The target is the universal stress protein UspA from Actinomycetes: MDEVAKTVQIDGGIVVGHDGSKCAQEALVWAGRLAARADVDLHVVRAWSITTAPRPGSAAGYVPPLPEWEQAVKDELEAHVRLAGLAPEVRVTCHVAHRPAEQVMMQAAEGANLLVLGARGRGGFAGLLLGSVSDKLVRHAPCPVTVVRTGATGKALEAVTGENAAIEG

The starting design is a 63-residue minibinder: MKKIYRIRVVFSPDSGDDKERYEIVVPPDFDEERVSKIISAILEILKEDHPENVYFYFEEYEE

Here is the predicted structure of the unmutated complex.
Amino acid sequence: MDEVAKTVQIDGGIVVGHDGSKCAQEALVWAGRLAARADVDLHVVRAWSITTAPRPGSAAGYVPPLPEWEQAVKDELEAHVRLAGLAPEVRVTCHVAHRPAEQVMMQAAEGANLLVLGARGRGGFAGLLLGSVSDKLVRHAPCPVTVVRTGATGKALEAVTGENAAIEG
Amino acid sequence: MKKIYRIRVVFSPDSGDDKERYEIVVPPDFDEERVSKIISAILEILKEDHPENVYFYFEEYEE
């Protein structure tokens, strides 16, 4: 019997979902900056299945047991976290769970102050799949949810010069 | 009823085009003090990313 994590332990802080996509990486970078400013823990959570996970090992004819898949997913997630360049004061924990993304993220949200999601995911219709999960989380999650949009943020920010900002509310 | 907080970054006070927009959807009965802390942190990030030439609008909606 191969045993792998099916749930994640979240005790406050910010949860960011990460499916390995570019959108998820941008959401991770953003969530890390927020965690630093709010002085809260950052939890990076990836739901996985064999169809989405990086394949462990290289030998032909070898079918890896689930714990080796889990470790490969965790290694990839940790690599993404290192690439995010998070501030050293950010307390970050990586979590992987072998369950459908909606279930993992809904369960994680029970312990979170904020759930951060990327606008799109991986796969051929990645935006559609992640959009479906994001839509359910926005509607039903037991914590606040925000979705980080990609691409436009970087280019739009570079266009700004000059005047001081004003806030109205 | 859910609350939606929207933060808009615009190039000018009269612009209809947002340079950047964040929406935070908050479930009913969630601790408003915890939400406020998150909103404040988001605003700090946006001010750092936009030190000049932008305006910030904070909008609140209920659904």

The site has two adjoining parts. The binder's second strand and the following loop run along target residues Pro142 to Thr146, while its helix lies against target Trp30, Arg33, Leu34, Arg37 and Ala38 and reaches Asn113 and Leu114. All structures and binding effects described here are computed, not measured. Each variant carries replacements in the binder and is compared with the working design, the best so far, which at first is the starting design.

Phe11→Tyr/Phe30→Tyr/Lys37→Arg is predicted to bind worse. Binder Phe30, in the loop after the second strand, packs against target Asn113, Cys143 and Pro144. Tyrosine keeps only the Pro144 packing and adds a hydrogen bond to the Asn113 backbone. The pose shifts, and the hydrogen bonds from binder Tyr22 to target Trp30 and binder Arg34 to target Asn113 disappear. Binder positions 11 and 37 make no lasting contact in either form.

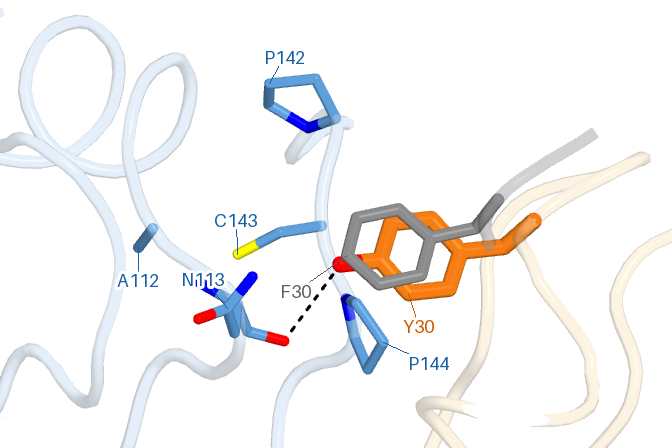
Phe30→Tyr near target Asn113, Cys143 and Pro144, with the old side chain gray, the new one orange and target residues blue. In every panel, a dashed line is a polar contact in that particular model; the description keeps to bonds found in a majority of the models.

Pro27→Phe/His50→Phe/Phe58→Ser is much less likely to bind, by the model, and cannot be placed reliably on the target. Of the original residues, only the loop residue Pro27 holds steady contacts, resting on target Pro142, Cys143 and Pro144. A large aromatic ring may fit poorly where the compact proline sat, but the replacements cannot be judged separately.

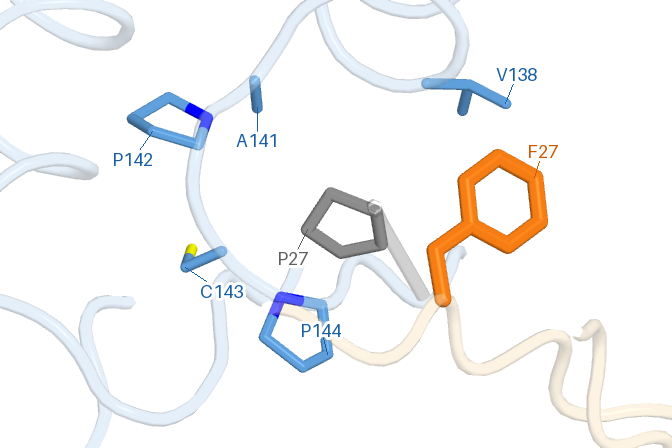
Pro27→Phe, laid onto the earlier design's pose, near target Pro142, Cys143 and Pro144.

With Glu48→Tyr, predicted binding is sharply reduced and no dependable pose emerges. Glu48, on the binder helix, packs against target Arg37 and forms a salt bridge with it. Tyrosine removes the negative charge and adds bulk, either of which may be unsuitable beside this arginine.

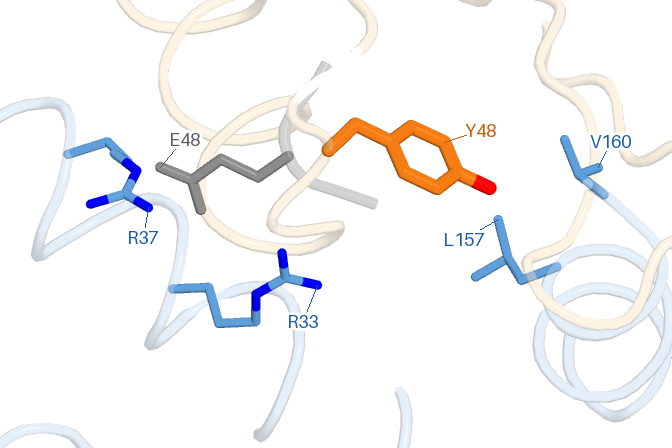
Glu48→Tyr, laid onto the earlier design's pose, near target Arg33 and Arg37.

Ile45→Leu/Glu52→Gly/Glu63→Asp underperforms in silico. On the binder helix, Ile45 lies against target Arg33, Leu34 and Arg37, whereas the differently branched leucine misses Arg37. Binder position 52 stays out of contact. In the shifted pose, binder Asp63 forms a salt bridge with target Arg139 and binder Tyr22 hydrogen-bonds to target Thr146, but Tyr22 loses its bond to target Trp30, and binder Lys2 its bond to the Arg139 backbone. The new polar contacts apparently do not offset the losses.

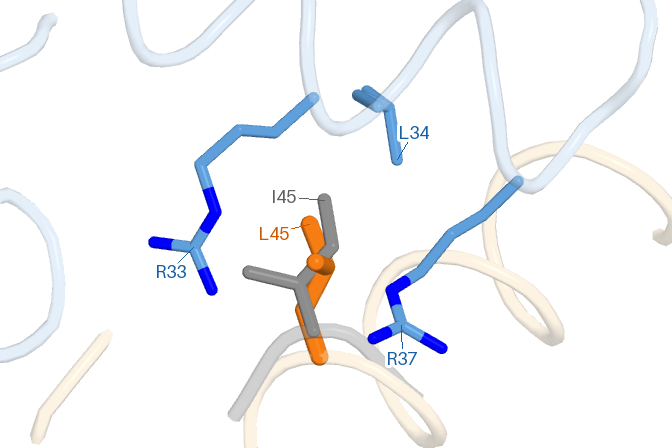
Ile45→Leu beside target Arg33, Leu34 and Arg37.

Phe30→Tyr alone is expected to be a weaker binder. As before, the ring keeps target Pro144 but trades its packing on Asn113 and Cys143 for a hydrogen bond to the Asn113 backbone. The pose moves, and binder Arg34 loses its own bond to Asn113. The added hydroxyl is enough to lower the prediction here, perhaps because accommodating it pulls the ring off the surface that phenylalanine covers.

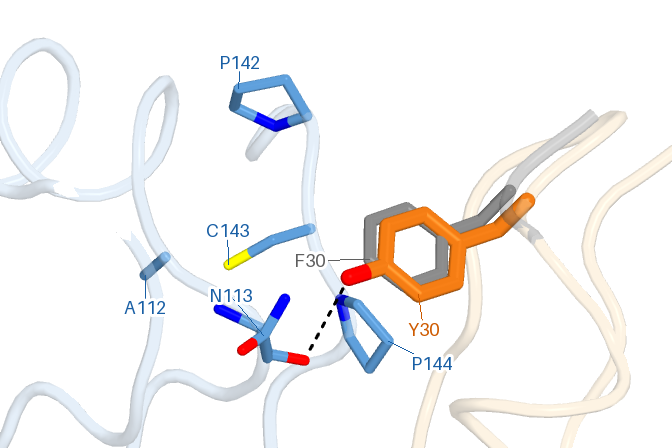
Phe30→Tyr with target Ala112, Asn113 and Pro142 to Pro144.

Glu23→Leu/Ile42→Asn/Tyr55→Arg is predicted to bind far worse, and its placement is uncertain. Binder Glu23 makes a backbone hydrogen bond with target Thr146, and binder Tyr55 has no regular contact. Ile42, on the helix, packs against target Trp30 and Leu34. Putting a polar amide against these hydrophobic side chains is a plausible cause, though it is not tested alone.

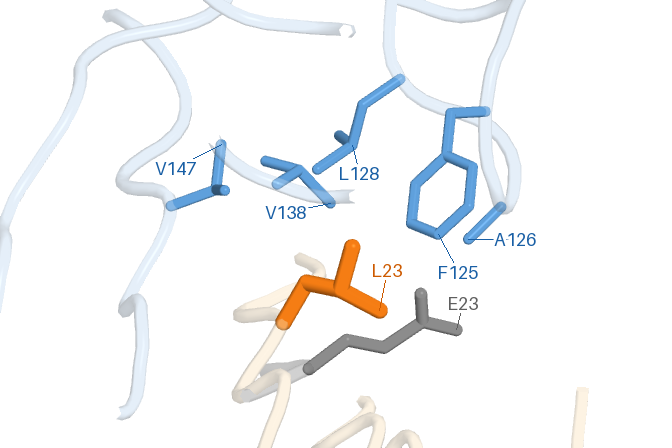
Glu23→Leu near target Phe125, Val138 and Val147.

His50→Val strongly underperforms in silico, again without a reliable pose. His50 sits in the loop after the binder helix and has no steady hold on the target, so contacts do not explain the result. An effect on the binder's own shape is possible.

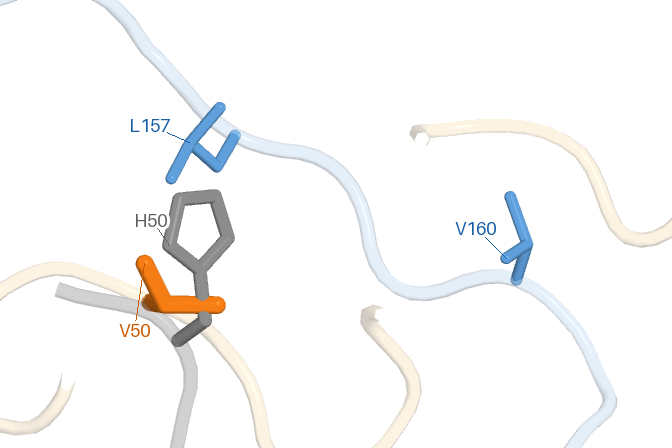
His50→Val near target Leu157 and Val160.

Arg34→Leu leaves predicted binding essentially unchanged and is not retained. This helix residue exchanges its hydrogen bond to target Asn113 for packing against the same residue. As the pose adjusts, binder Tyr22 meets target Val148 and binder Glu44 meets target Arg37. The hydrogen bond thus appears replaceable, which suggests that its loss is not the whole explanation for Phe30→Tyr.

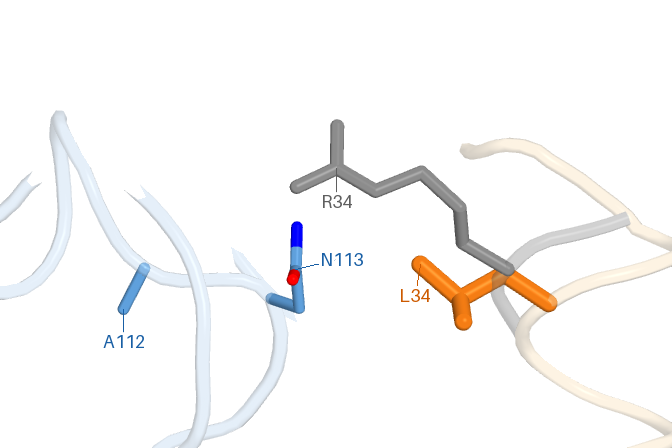
Binder Arg34→Leu beside target Ala112 and Asn113.

Phe30→Lys is expected to be a much weaker binder. The aromatic packing on target Asn113, Cys143 and Pro144 is gone, and the binder adopts a different pose in which lysine hydrogen-bonds to the backbone of target Glu110 and Ala112. A flexible, charged chain seems a poor substitute for a flat nonpolar ring on this patch.

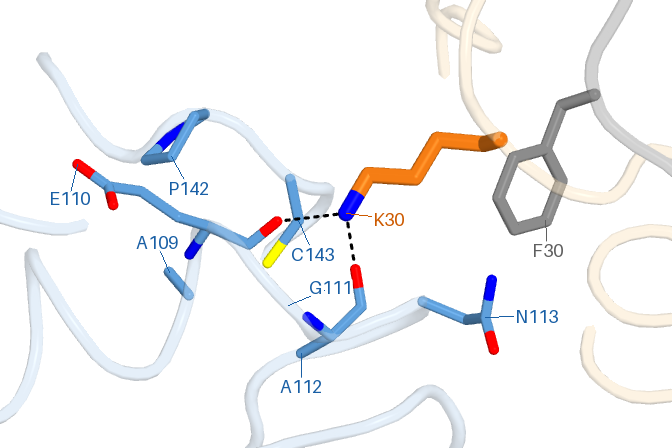
Phe30→Lys, with the old binder laid onto the new pose, near target Glu110, Ala112, Asn113 and Cys143.

Tyr57→Lys is predicted to bind better and becomes the working design. Neither residue at this position in the binder's third strand makes steady contact with the target. The pose shifts, but no direct interaction accounts for the gain, which may arise through the binder's fold or overall charge.

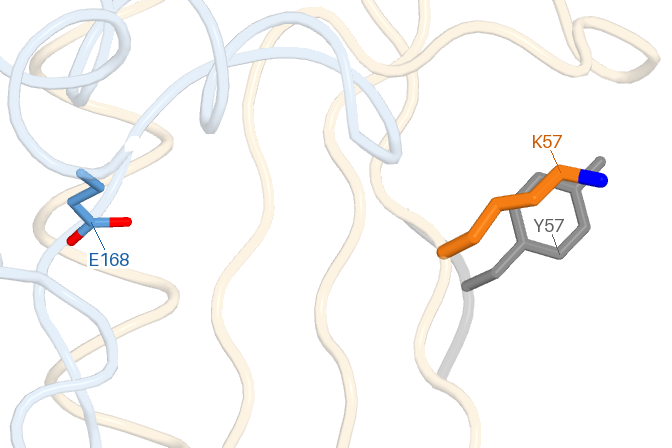
Tyr57→Lys with target Glu168.

For Arg34→Glu/Ala41→Ile/Glu48→Gln, all on the binder helix, predicted binding is reduced. Binder Glu34 only grazes target Asn113, and neutral Gln48 makes a hydrogen bond to target Arg37 in place of a salt bridge. Binder Ile41 adds target Leu34 to the alanine's contacts with Arg37 and Ala38. In the altered pose, however, binder Ile42 leaves Leu34, and binder Tyr22 loses its hydrogen bond to target Trp30. The larger residue at 41 may displace its neighbor, although the weakened polar contacts could matter as much.

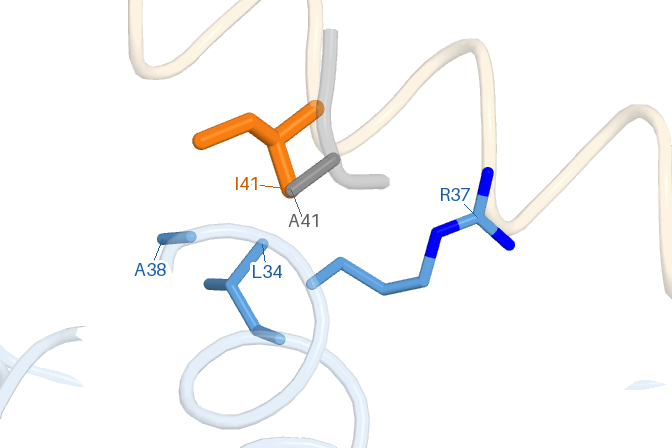
Ala41→Ile against target Leu34, Arg37 and Ala38.

Tyr22→Ile/Ala41→Pro/Asp49→Ala is far less likely to bind, by the model, and yields no trustworthy pose. Each replacement has a possible cost. Isoleucine lacks the ring and hydroxyl with which binder Tyr22 engages target Trp30. Proline tends to disrupt a helix, here where it faces target Arg37 and Ala38. Alanine cannot keep the salt bridge from binder Asp49 to target Arg33.

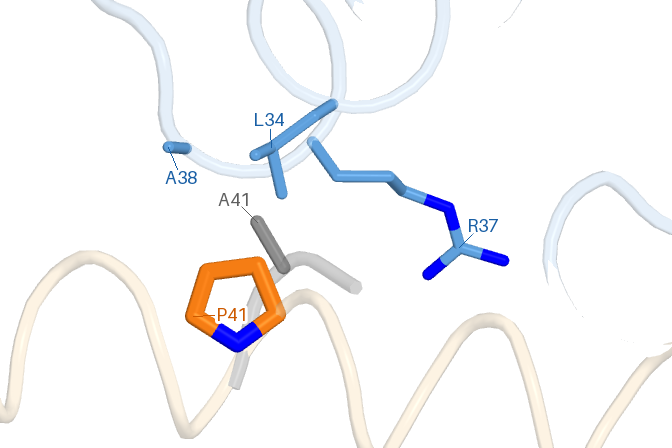
Ala41→Pro beside target Leu34, Arg37 and Ala38.

Tyr22→Arg/Glu23→Thr/Ile38→Leu outperforms the working design in silico and takes its place, with Lys57 retained. On the binder's second strand, Arg22 packs against target Trp30 without the tyrosine's hydrogen bond, and Thr23 preserves the backbone hydrogen bond with target Thr146. On the helix, Leu38 keeps target Leu114 but not the isoleucine's contact with target Leu34. The pose shifts. Arginine can lie favorably against an aromatic ring and threonine suits a strand, but these contacts show no clear gain, and no single replacement can be credited.

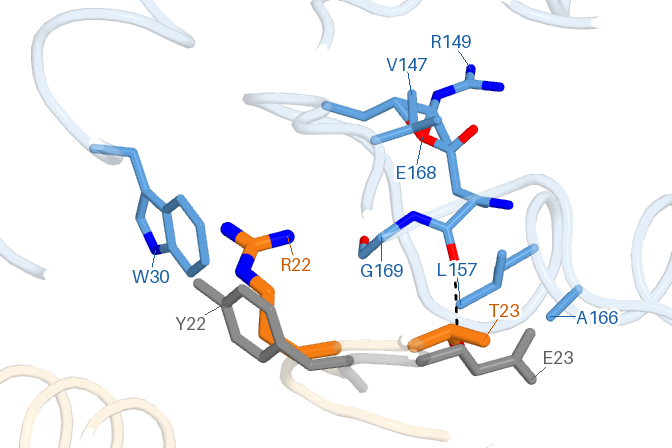
Glu23→Thr and Tyr22→Arg near target Trp30, Val147 and Arg149.

Arg21→Ala/Phe30→Tyr/Ala41→Asp is predicted to bind about as well and is not carried forward. The salt bridge from binder Arg21, on the second strand, to target Glu158 is lost, and binder Tyr30 packs only on target Pro144. Binder Asp41 adds target Arg37 to its contact with Ala38. In the shifted pose, binder Arg22 hydrogen-bonds to the backbone of target Val147, while binder Thr23 and Val25 pack on target Phe125. These gains may balance the losses.

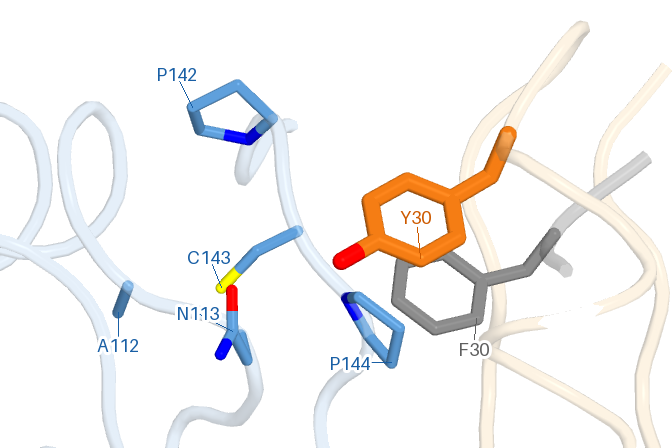
Phe30→Tyr alongside target Asn113, Cys143 and Pro144.

With Arg22→Ala/Ala41→Glu/Glu44→Arg, predicted binding is greatly reduced. Binder Ala22 no longer packs on target Trp30 and only skims Val147. On the helix, Glu41 makes marginal contact with target Leu34 and Arg37, and Arg44 brings a like charge to Arg37, hardly touching where glutamate packed. The strand also rearranges: binder Thr23 bonds to the backbone of target Val147 instead of Thr146, and target Arg149 gains a salt bridge from binder Glu20 and a backbone bond from binder Arg21. The loss of packing probably outweighs these new bonds.

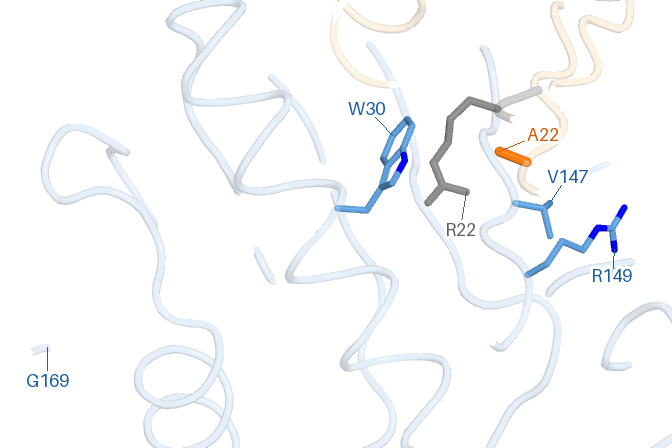
Arg22→Ala near target Trp30, Val147 and Arg149.

Lys19→Arg is expected to be a far weaker binder. The replacement, on the second strand, conserves charge, and neither side chain contacts the target consistently. The contacts offer no explanation for so large a drop.

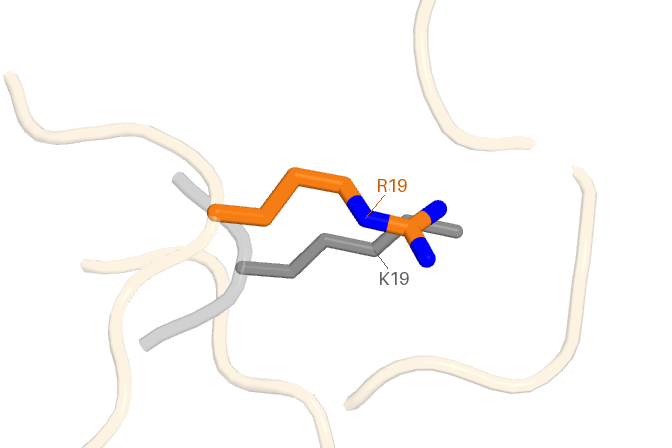
Lys19→Arg, with no target residue close enough to be drawn.

Lys2→His/Arg6→Val/Arg21→Ala is less likely to bind, by the model. On the binder's first strand, His2 keeps the hydrogen bond to the backbone of target Arg139, and position 6 remains out of contact. Binder Ala21 packs on target Leu157 in a shifted pose, giving up the salt bridge to Glu158. That loss may contribute, but an earlier variant with Ala21 held level, so the other replacements may also matter.

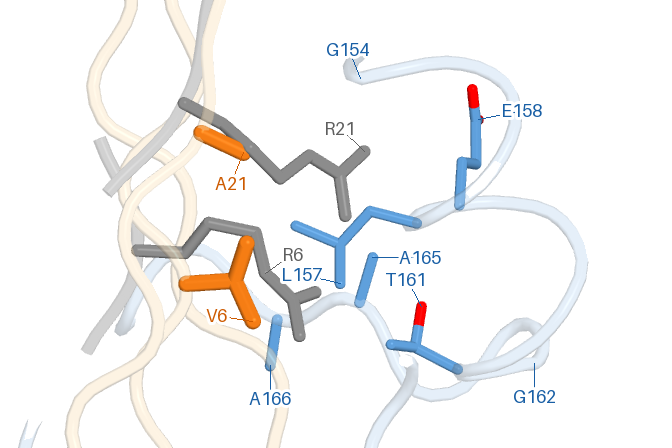
Arg21→Ala and Arg6→Val near target Leu157, Glu158 and Thr161.

Arg21→Ala/Arg22→Leu/Phe30→Tyr is predicted to bind much worse. Binder Ala21 loses target Glu158 and only brushes Arg149, while binder Leu22 still packs on target Trp30. Binder Tyr30 again keeps target Pro144 and trades its other packing for a bond to the Asn113 backbone; the pose moves and binder Arg34 lets go of Asn113. The variant that held level with Ala21 and Tyr30 also had Arg22 and Asp41, so either or both may have compensated there.

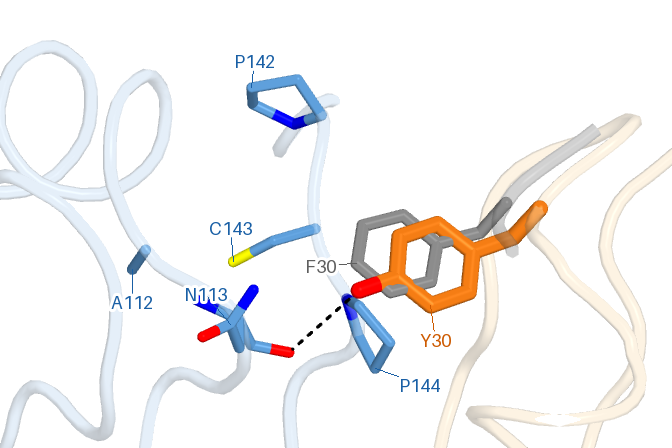
Phe30→Tyr next to target Asn113, Pro142, Cys143 and Pro144.

The best design overall carries Tyr22→Arg/Glu23→Thr/Ile38→Leu/Tyr57→Lys. It is predicted to bind far better than the starting design, and its interface is modelled with confidence.

The final sequence is: MKKIYRIRVVFSPDSGDDKERRTIVVPPDFDEERVSKLISAILEILKEDHPENVYFKFEEYEE

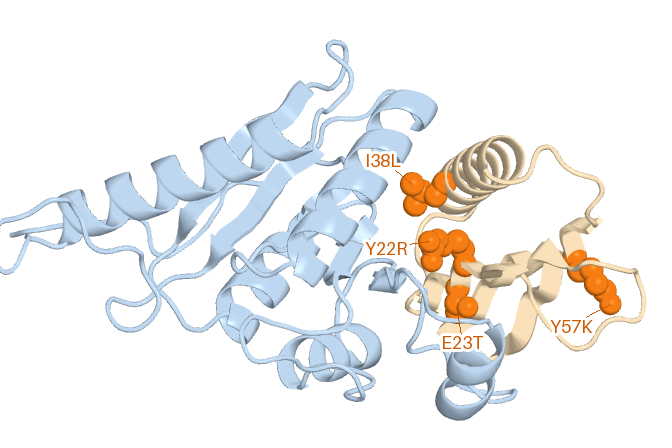
The whole final complex, with the target pale blue, the binder pale orange and side chains that differ from the start as orange spheres.

For this target, the predictions favor a binder strand with backbone hydrogen bonds from positions 23 and 25 to target Thr146 and Val145, followed by nonpolar cover. Binder Val25 packs on target Val138, and Val26, Pro27 and Phe30 cover target Pro142 to Pro144. Phenylalanine is preferred at binder position 30, where tyrosine alone lowers predicted binding and lysine lowers it sharply. The best design also has Arg22 lying against target Trp30, Arg21 paired with target Glu158 and Lys2 bonded to the backbone of target Arg139, although none is tested alone.

On the binder helix, the favored pattern is hydrophobic Leu38, Ile42 and Ile45 against target Leu114, Trp30 and Leu34, a small Ala41 facing target Ala38, and acidic Glu44, Glu48 and Asp49 toward target Arg33 and Arg37. Binder position 34 accepts arginine or leucine. The predictions argue against tyrosine at 48 and, less directly because they occur only in combinations, against a bulky residue at 27, proline at 41, a polar residue at 42 and a positive charge at 44. They also favor Lys57 and keeping Lys19 and His50, binder residues whose effects are not explained by any steady contact with the target.